User: The target is a bacterial four-helix bundle protein: MSDIAIKFHKGLTQKKWAEFSLYEQLGNIGSEVGRALKWKGKDKKIFESAVLRALELFDLTMEDSRWLGRLREIGRAREVFLDAISEKREYQGSLEGLEKYFYQFAVFAQRQHCV
The starting design is a 93-residue minibinder: GMKELFESYKSLMREQAEALMEATEDPEERIVIKKDVDNMLDIAEDYLNKGNYPVMLMFMLLYLSVMKEIFEESGLYENAGKLEEMKKIVDSN

This is the structural model for those sequences.
């Protein structure tokens, strides 16, 4: 059992996070990715906060034992995110695409809960 | 190649979306399912067309994993099995 200290989401616990489905977890990550995109180059403090918050949620997601068979793709999404905000750009053109894709998970999750 | 792989994935995901819609009683939710699948396929296809295969493959794997979870939670294990088979094929690239 891995215990990651939760620093950037007050009131969140691993137990509460584990109550979310994969698409809900990815949707929440997408909200932070979207904040990072919105503030990149505009407000360094807000941008860095969004990056750290996204990474925390990625880490919590990867610690969820339900996804042991899915860690490769979740980990790659984390790598794509980090590359997209860096100067190296191994995953060309990816931050906006990542935001759009993860947004769809958030939209789907919201509709499922409202039904 | 990658185009053939994507077309197989696209065909499977459309088939699975229809199965999920058939299992869904709410007409509004069926519309949401269809729009979600169409949008996700369109976004991933943009990366096929750009030749950005690592991002395309990552998107495909994530969506396959999410759809497999949905089918498992719904007790539709044959559908989940088909998604896992495709996931293994995509993983080998």
């Amino acid at each position: 059992m891995s215990d990651i200290a939760i620093k950037f989401h007050k009131g969140l616990t691993q137990k509460k996070w584990a109550e979310f489905s994969l698409y809900e977890q990815l949707g929440n990550i997408g909200s932070e990715v979207g904040r990072a995109l919105k503030w990149k180059g505009k407000d360094k403090k807000i941008f860095e906060s969004a990056v750290l918050r996204a990474l925390e949620l990625f880490d919590l997601t990867m610690e969820d034992s339900r996804w042991l068979g899915r860690l490769r793709e979740i980990g790659r999404a984390r790598e794509v995110f980090l590359d997209a905000i860096s100067e190296k750009r191994e995953y060309q053109g990816s931050l906006e695409g990542l935001e759009k894709y993860f947004y769809q998970f958030a939209v789907f999750a919201q509709r499922q809960h409202c039904v | 190649g990658m185009k053939e792989l994507f077309e197989s994935y696209k065909s499977l995901m459309r088939e699975q979306a229809e199965a999920l819609m058939e299992a869904t009683e709410d007409p509004e939710e069926r519309i949401v399912i269809k729009k979600d699948v169409d949008n996700m396929l369109d976004i991933a296809e943009d990366y096929l067309n750009k030749g950005n295969y690592p991002v395309m493959l990552m998107f495909m794997l994530l969506y396959l994993s999410v759809m497999k979870e949905i089918f498992e939670e719904s007790g539709l294990y044959e559908n989940a099995g088909k998604l896992e088979e495709m996931k293994k094929i995509v993983d080998s690239n």
Where do they meet?

Advisor: Binder helices 2 and 3 cover an aromatic stretch of the target formed by Y101, F105 and F108. Helix 3 also reaches target Y91 at one end and L22 and Y23 at the other, and joins helix 4 against the target's charged R70, R72 and E73. All structures and binding effects here are predicted by computation, not measured in a laboratory. Each mutant is compared with the parent, the best design so far.

User: What does F59A do to the binder?

Advisor: It is predicted to boost binding and becomes the parent. In helix 3, F59 lies against target G97, L98 and Y101. Alanine gives up the first two but keeps both the contact and the backbone hydrogen bond with Y101. Binder V32 and I33 now reach target F108, which suggests that removing the bulky ring lets the helices settle differently.

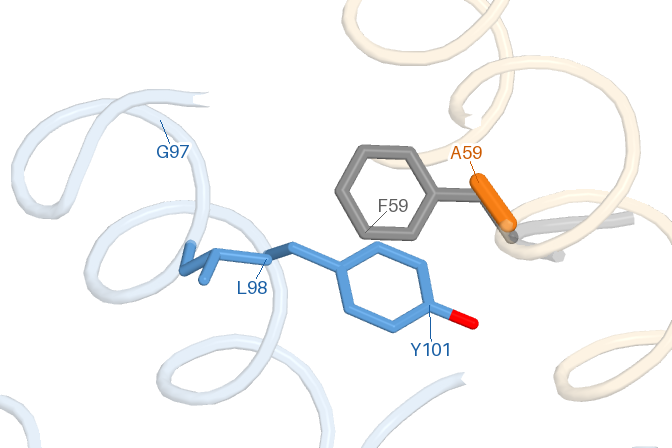
F59A beside target G97, L98 and Y101, with the old side chain gray, the new one orange and target residues blue. Each close-up shows one of several predicted models, with close polar atoms joined by dashes; the text goes by what most predictions agree on, which may be fewer bonds.

User: How does M58T fare?

Advisor: It severely underperforms in silico and is dropped. M58, in helix 3, spans target R76, A77 and V80. The mutant has no reliably modelled position on the target, so its contacts are unknown. Threonine is plausibly too short and polar to cover that surface.

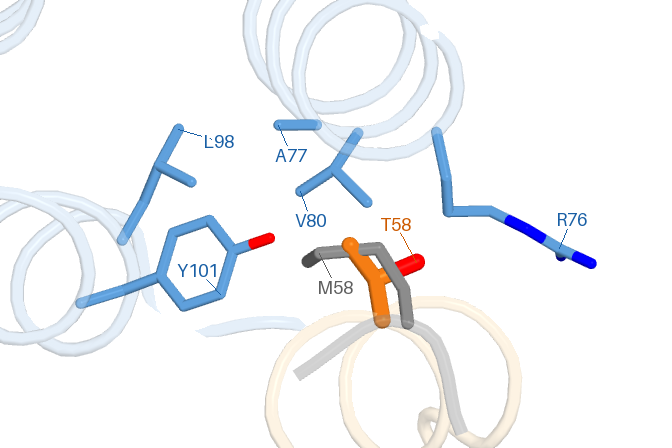
M58T with target R76, A77, V80, L98 and Y101.

User: And A59I/K87L?

Advisor: Predicted binding is about the same, so the parent stays. Isoleucine retains alanine's contacts with target Y101. In helix 4, leucine loses the lysine's salt bridge to target E73 and only grazes R70, and the binder shifts. That bridge seems dispensable, though the two replacements could offset each other.

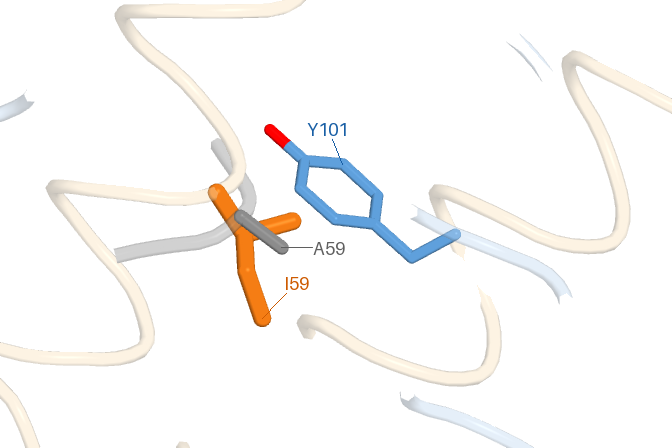
A59I next to target Y101.

User: What happens with E29N/L62R?

Advisor: The pair is predicted to diminish binding sharply and is discarded. Binder L62, in helix 3, nestles among target L26, E73, Y101 and F105. Arginine trades L26 for Y23 and brings a positive charge near target R70, and the binder moves. In helix 2, N29 loses the glutamate's faint contact with target R111 and Q112. Repulsion is a plausible cause, but neither replacement is tested alone.

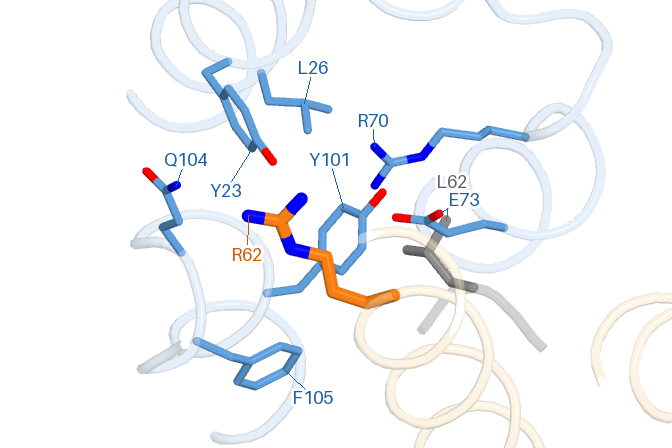
L62R among target Y23, L26, R70, E73, Y101 and F105.

User: What about Y63L/E69I, both in helix 3?

Advisor: In silico, it underperforms by a wide margin, leaving the parent in place. Binder Y63 rests on target F105, whereas leucine hardly reaches Y101 or F105. I69 keeps the glutamate's contact with target W67 and adds L22 and R70. Losing the ring, the charge or both may outweigh those additions.

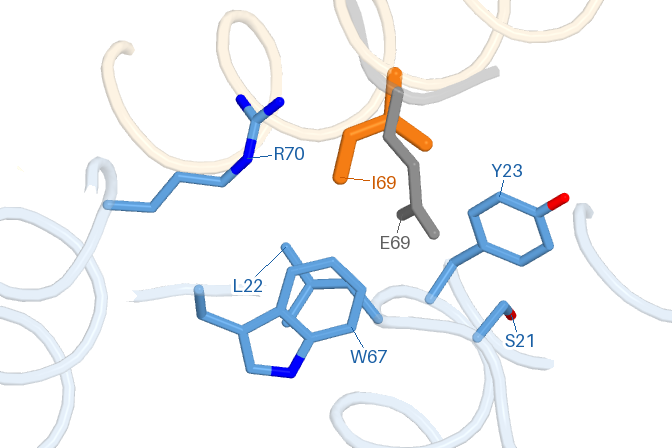
E69I near target L22, W67 and R70.

User: And N39L/M40V in helix 2?

Advisor: Binding is predicted to diminish greatly, so neither is kept. Binder N39 hydrogen-bonds to target Q104, which leucine's side chain cannot do, and L39 meets K100 instead. Binder M40 stretches across target Y101, Q104 and F105, while the shorter valine reaches only Y101. Either loss could be responsible.

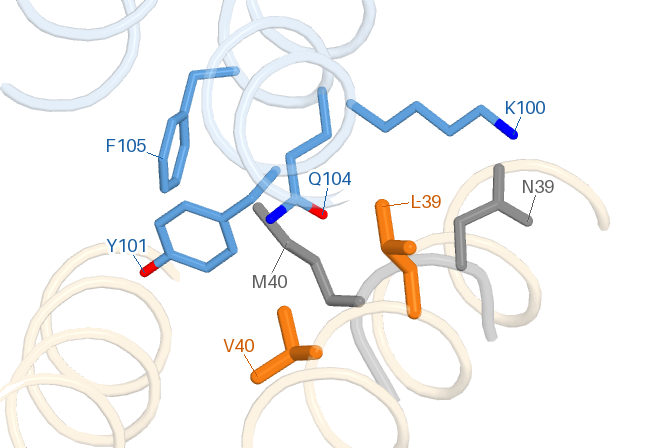
N39L/M40V with target K100, Y101, Q104 and F105.

User: How does E25R/L62M compare?

Advisor: It underperforms heavily in silico and is set aside. Binder position 25, in a loop, makes no lasting target contact with either residue. M62 keeps target E73, Y101 and F105 but loses L26, and the binder shifts. Flexible methionine may fit less well than branched leucine, although the loop's charge reversal could also matter.

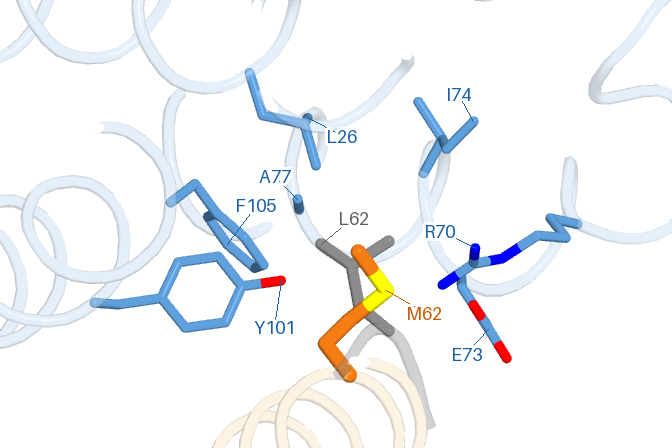
L62M among target L26, E73, Y101 and F105.

User: What does Y63I do alone?

Advisor: It is predicted to diminish binding strongly, so tyrosine stays. Isoleucine only skims target Y101 and F105, where tyrosine leans on F105, and binder V32 and I33 lose target F108. This isolates position 63 and suggests that a smaller aliphatic group cannot stand in for a ring beside these aromatics.

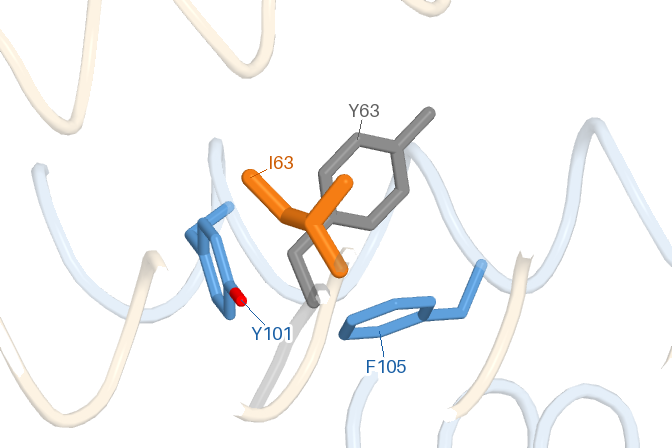
Y63I beside target Y101 and F105.

User: What comes of E29D/D36V?

Advisor: This mutant outperforms the parent in silico and takes its place. Both replacements lie in helix 2. D29 settles against target R111, which glutamate only brushes, and V36 meets target V107, where aspartate lies against F108. Removing a charge from this hydrophobic surface may help, but the credit cannot be divided. Binder Y63 also exchanges its contact with target F105 for a backbone hydrogen bond to Y101, so that contact alone cannot explain the tyrosine's value.

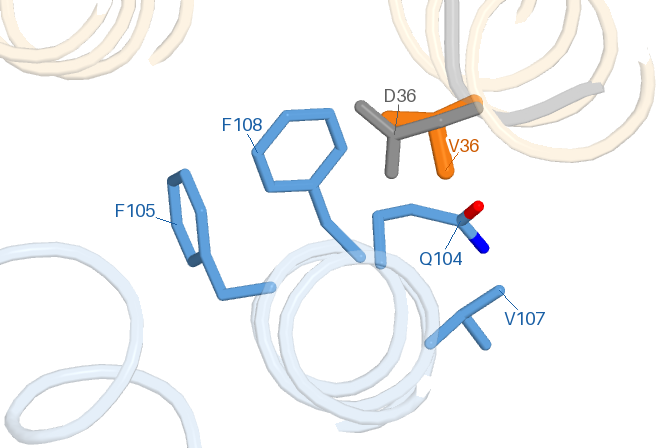
D36V with target Q104, F105, V107 and F108.

User: And L12F/K68I?

Advisor: Together they are predicted to boost binding, and both carry forward. In helix 3, K68 holds a positive charge near target R70. Isoleucine removes that likely repulsion and lies along the arginine, whose salt bridge with binder E72 gives way to one with binder E84. Position 12, in helix 1, has no consistent target contact before or after, so any contribution from it is presumably indirect.

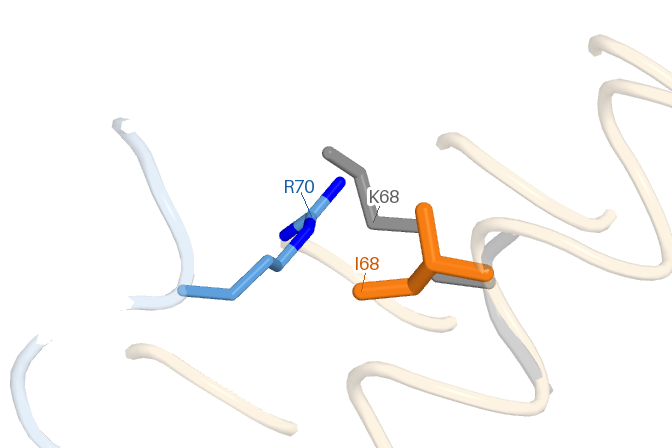
K68I next to target R70.

User: What is the result of P54F?

Advisor: It performs about like the parent in silico and is not adopted. Near the start of helix 3, proline touches target Y91, and phenylalanine adds R76 and V80. Covering more of this edge brings no evident benefit.

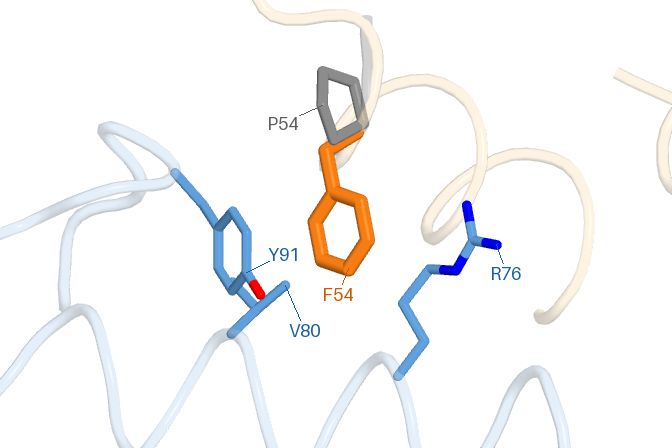
P54F with target R76, V80 and Y91.

User: How about D29E/A59E?

Advisor: Predicted binding hardly changes, and the parent stands. In this parent's model D29 touches target H113, while glutamate meets R111. E59 preserves alanine's contact and backbone hydrogen bond with target Y101. A backbone bond needs no particular side chain, which may explain why even a charged one is tolerated.

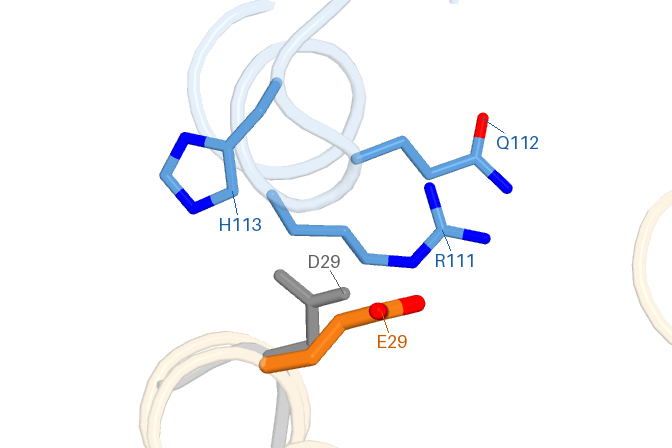
D29E near target R111, Q112 and H113.

User: And P54D/L62V?

Advisor: It roughly ties with the parent in silico, so neither is retained. D54 touches target Y91 as proline does. V62 keeps target E73, Y101 and F105 but lets go of L26 and I74. Losing L26 is therefore unlikely to explain, by itself, the outcomes of the mutants carrying arginine or methionine here.

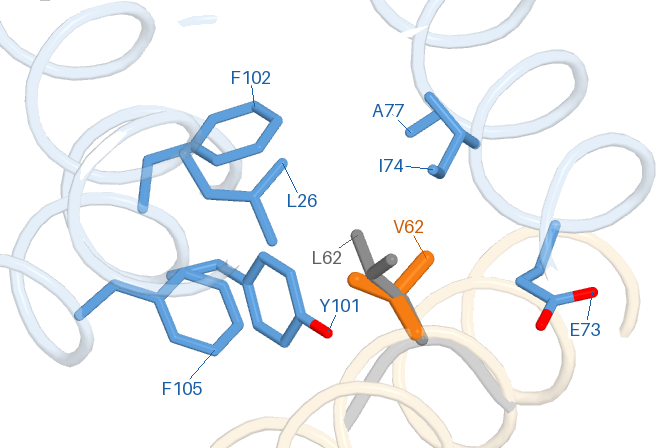
L62V among target L26, E73, I74, Y101 and F105.

User: What does V55L change?

Advisor: Little in predicted binding, so valine remains. Both side chains sit against target V80 and Y91 from early in helix 3, and leucine's extra carbon finds no new partner.

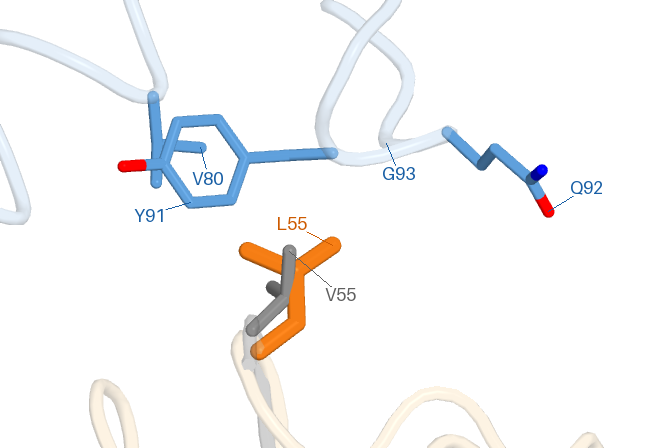
V55L beside target V80 and Y91.

User: How does K87H do?

Advisor: It comes out about level in silico, and lysine stays. K87 forms a salt bridge with target E73 and a hydrogen bond to the G69 backbone, but sits near the like charge of R70. Histidine makes just a hydrogen bond to E73, while binder E69 gains bonds to the backbone of target L22 and Y23. The gains and losses may cancel.

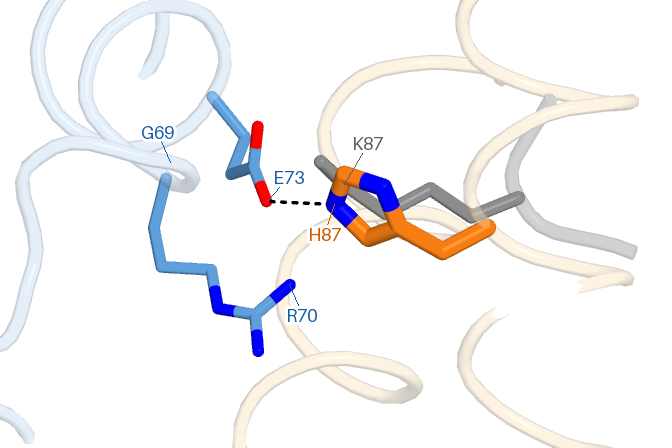
K87H with target G69, R70 and E73.

User: What about E25L?

Advisor: Binding is predicted to stay much the same, so the parent is kept. Neither glutamate nor leucine engages the target steadily from this loop, leaving the added hydrophobic group little to act on.

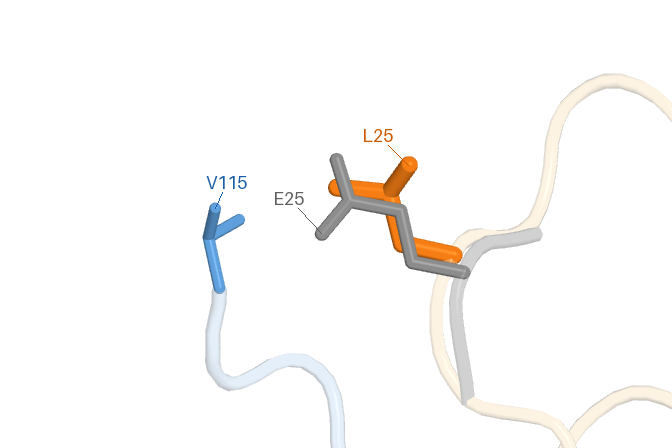
E25L with target V115.

User: And I43L/P54R?

Advisor: The mutant about matches the parent in silico and is not taken up. In helix 2, leucine covers target K100 and Y101 just as its isomer does. R54 gives up proline's contact with target Y91 and only brushes E79 and Q92, again suggesting a permissive position.

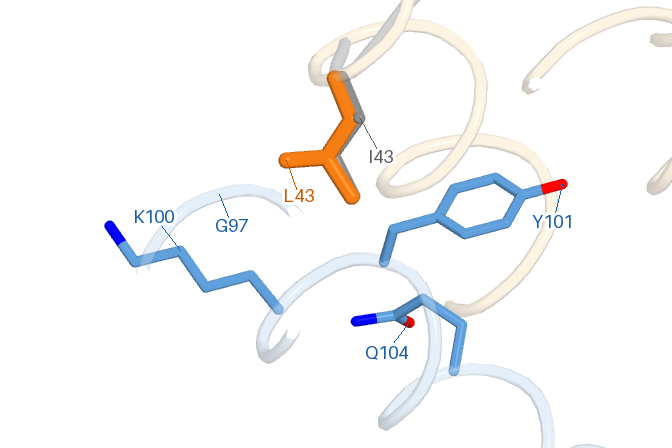
I43L near target K100 and Y101.

User: Which design is best overall?

Advisor: The one carrying L12F/E29D/D36V/F59A/K68I. It far outperforms the start in silico, and its interface is modelled with confidence.
Its sequence is: GMKELFESYKSFMREQAEALMEATEDPEDRIVIKKVVDNMLDIAEDYLNKGNYPVMLMAMLLYLSVMIEIFEESGLYENAGKLEEMKKIVDSN

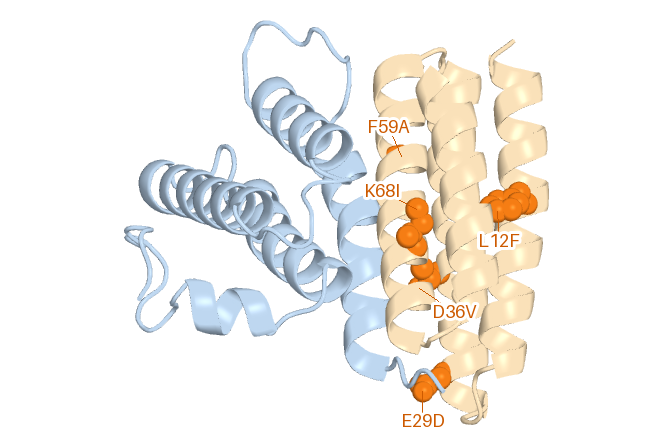
The whole final complex, with the target pale blue, the binder pale orange and side chains that differ from the start as orange spheres.

User: What does this target want from a binder?

Advisor: The predictions favor a hydrophobic center on helix 3: a long methionine at 58 across target R76, A77 and V80, a branched aliphatic residue at 62 against Y101 and F105, and tyrosine at 63. At binder position 59, small alanine is preferred to phenylalanine. On helix 2, they favor keeping N39 and M40 together, one hydrogen-bonding to target Q104 and the other spanning Y101 and F105.

Around that center, they favor uncharged, nonpolar residues at binder positions 36 and 68, facing target V107 and R70, though these are tested only alongside E29D and L12F, respectively. Binder positions 54, 55 and 87 tolerate the alternatives tried, without gain.

The clearest things to avoid are threonine at 58 and isoleucine at 63. On the less direct evidence of paired replacements, the predictions also disfavor arginine or methionine at 62 and a positive charge at 68, next to target R70.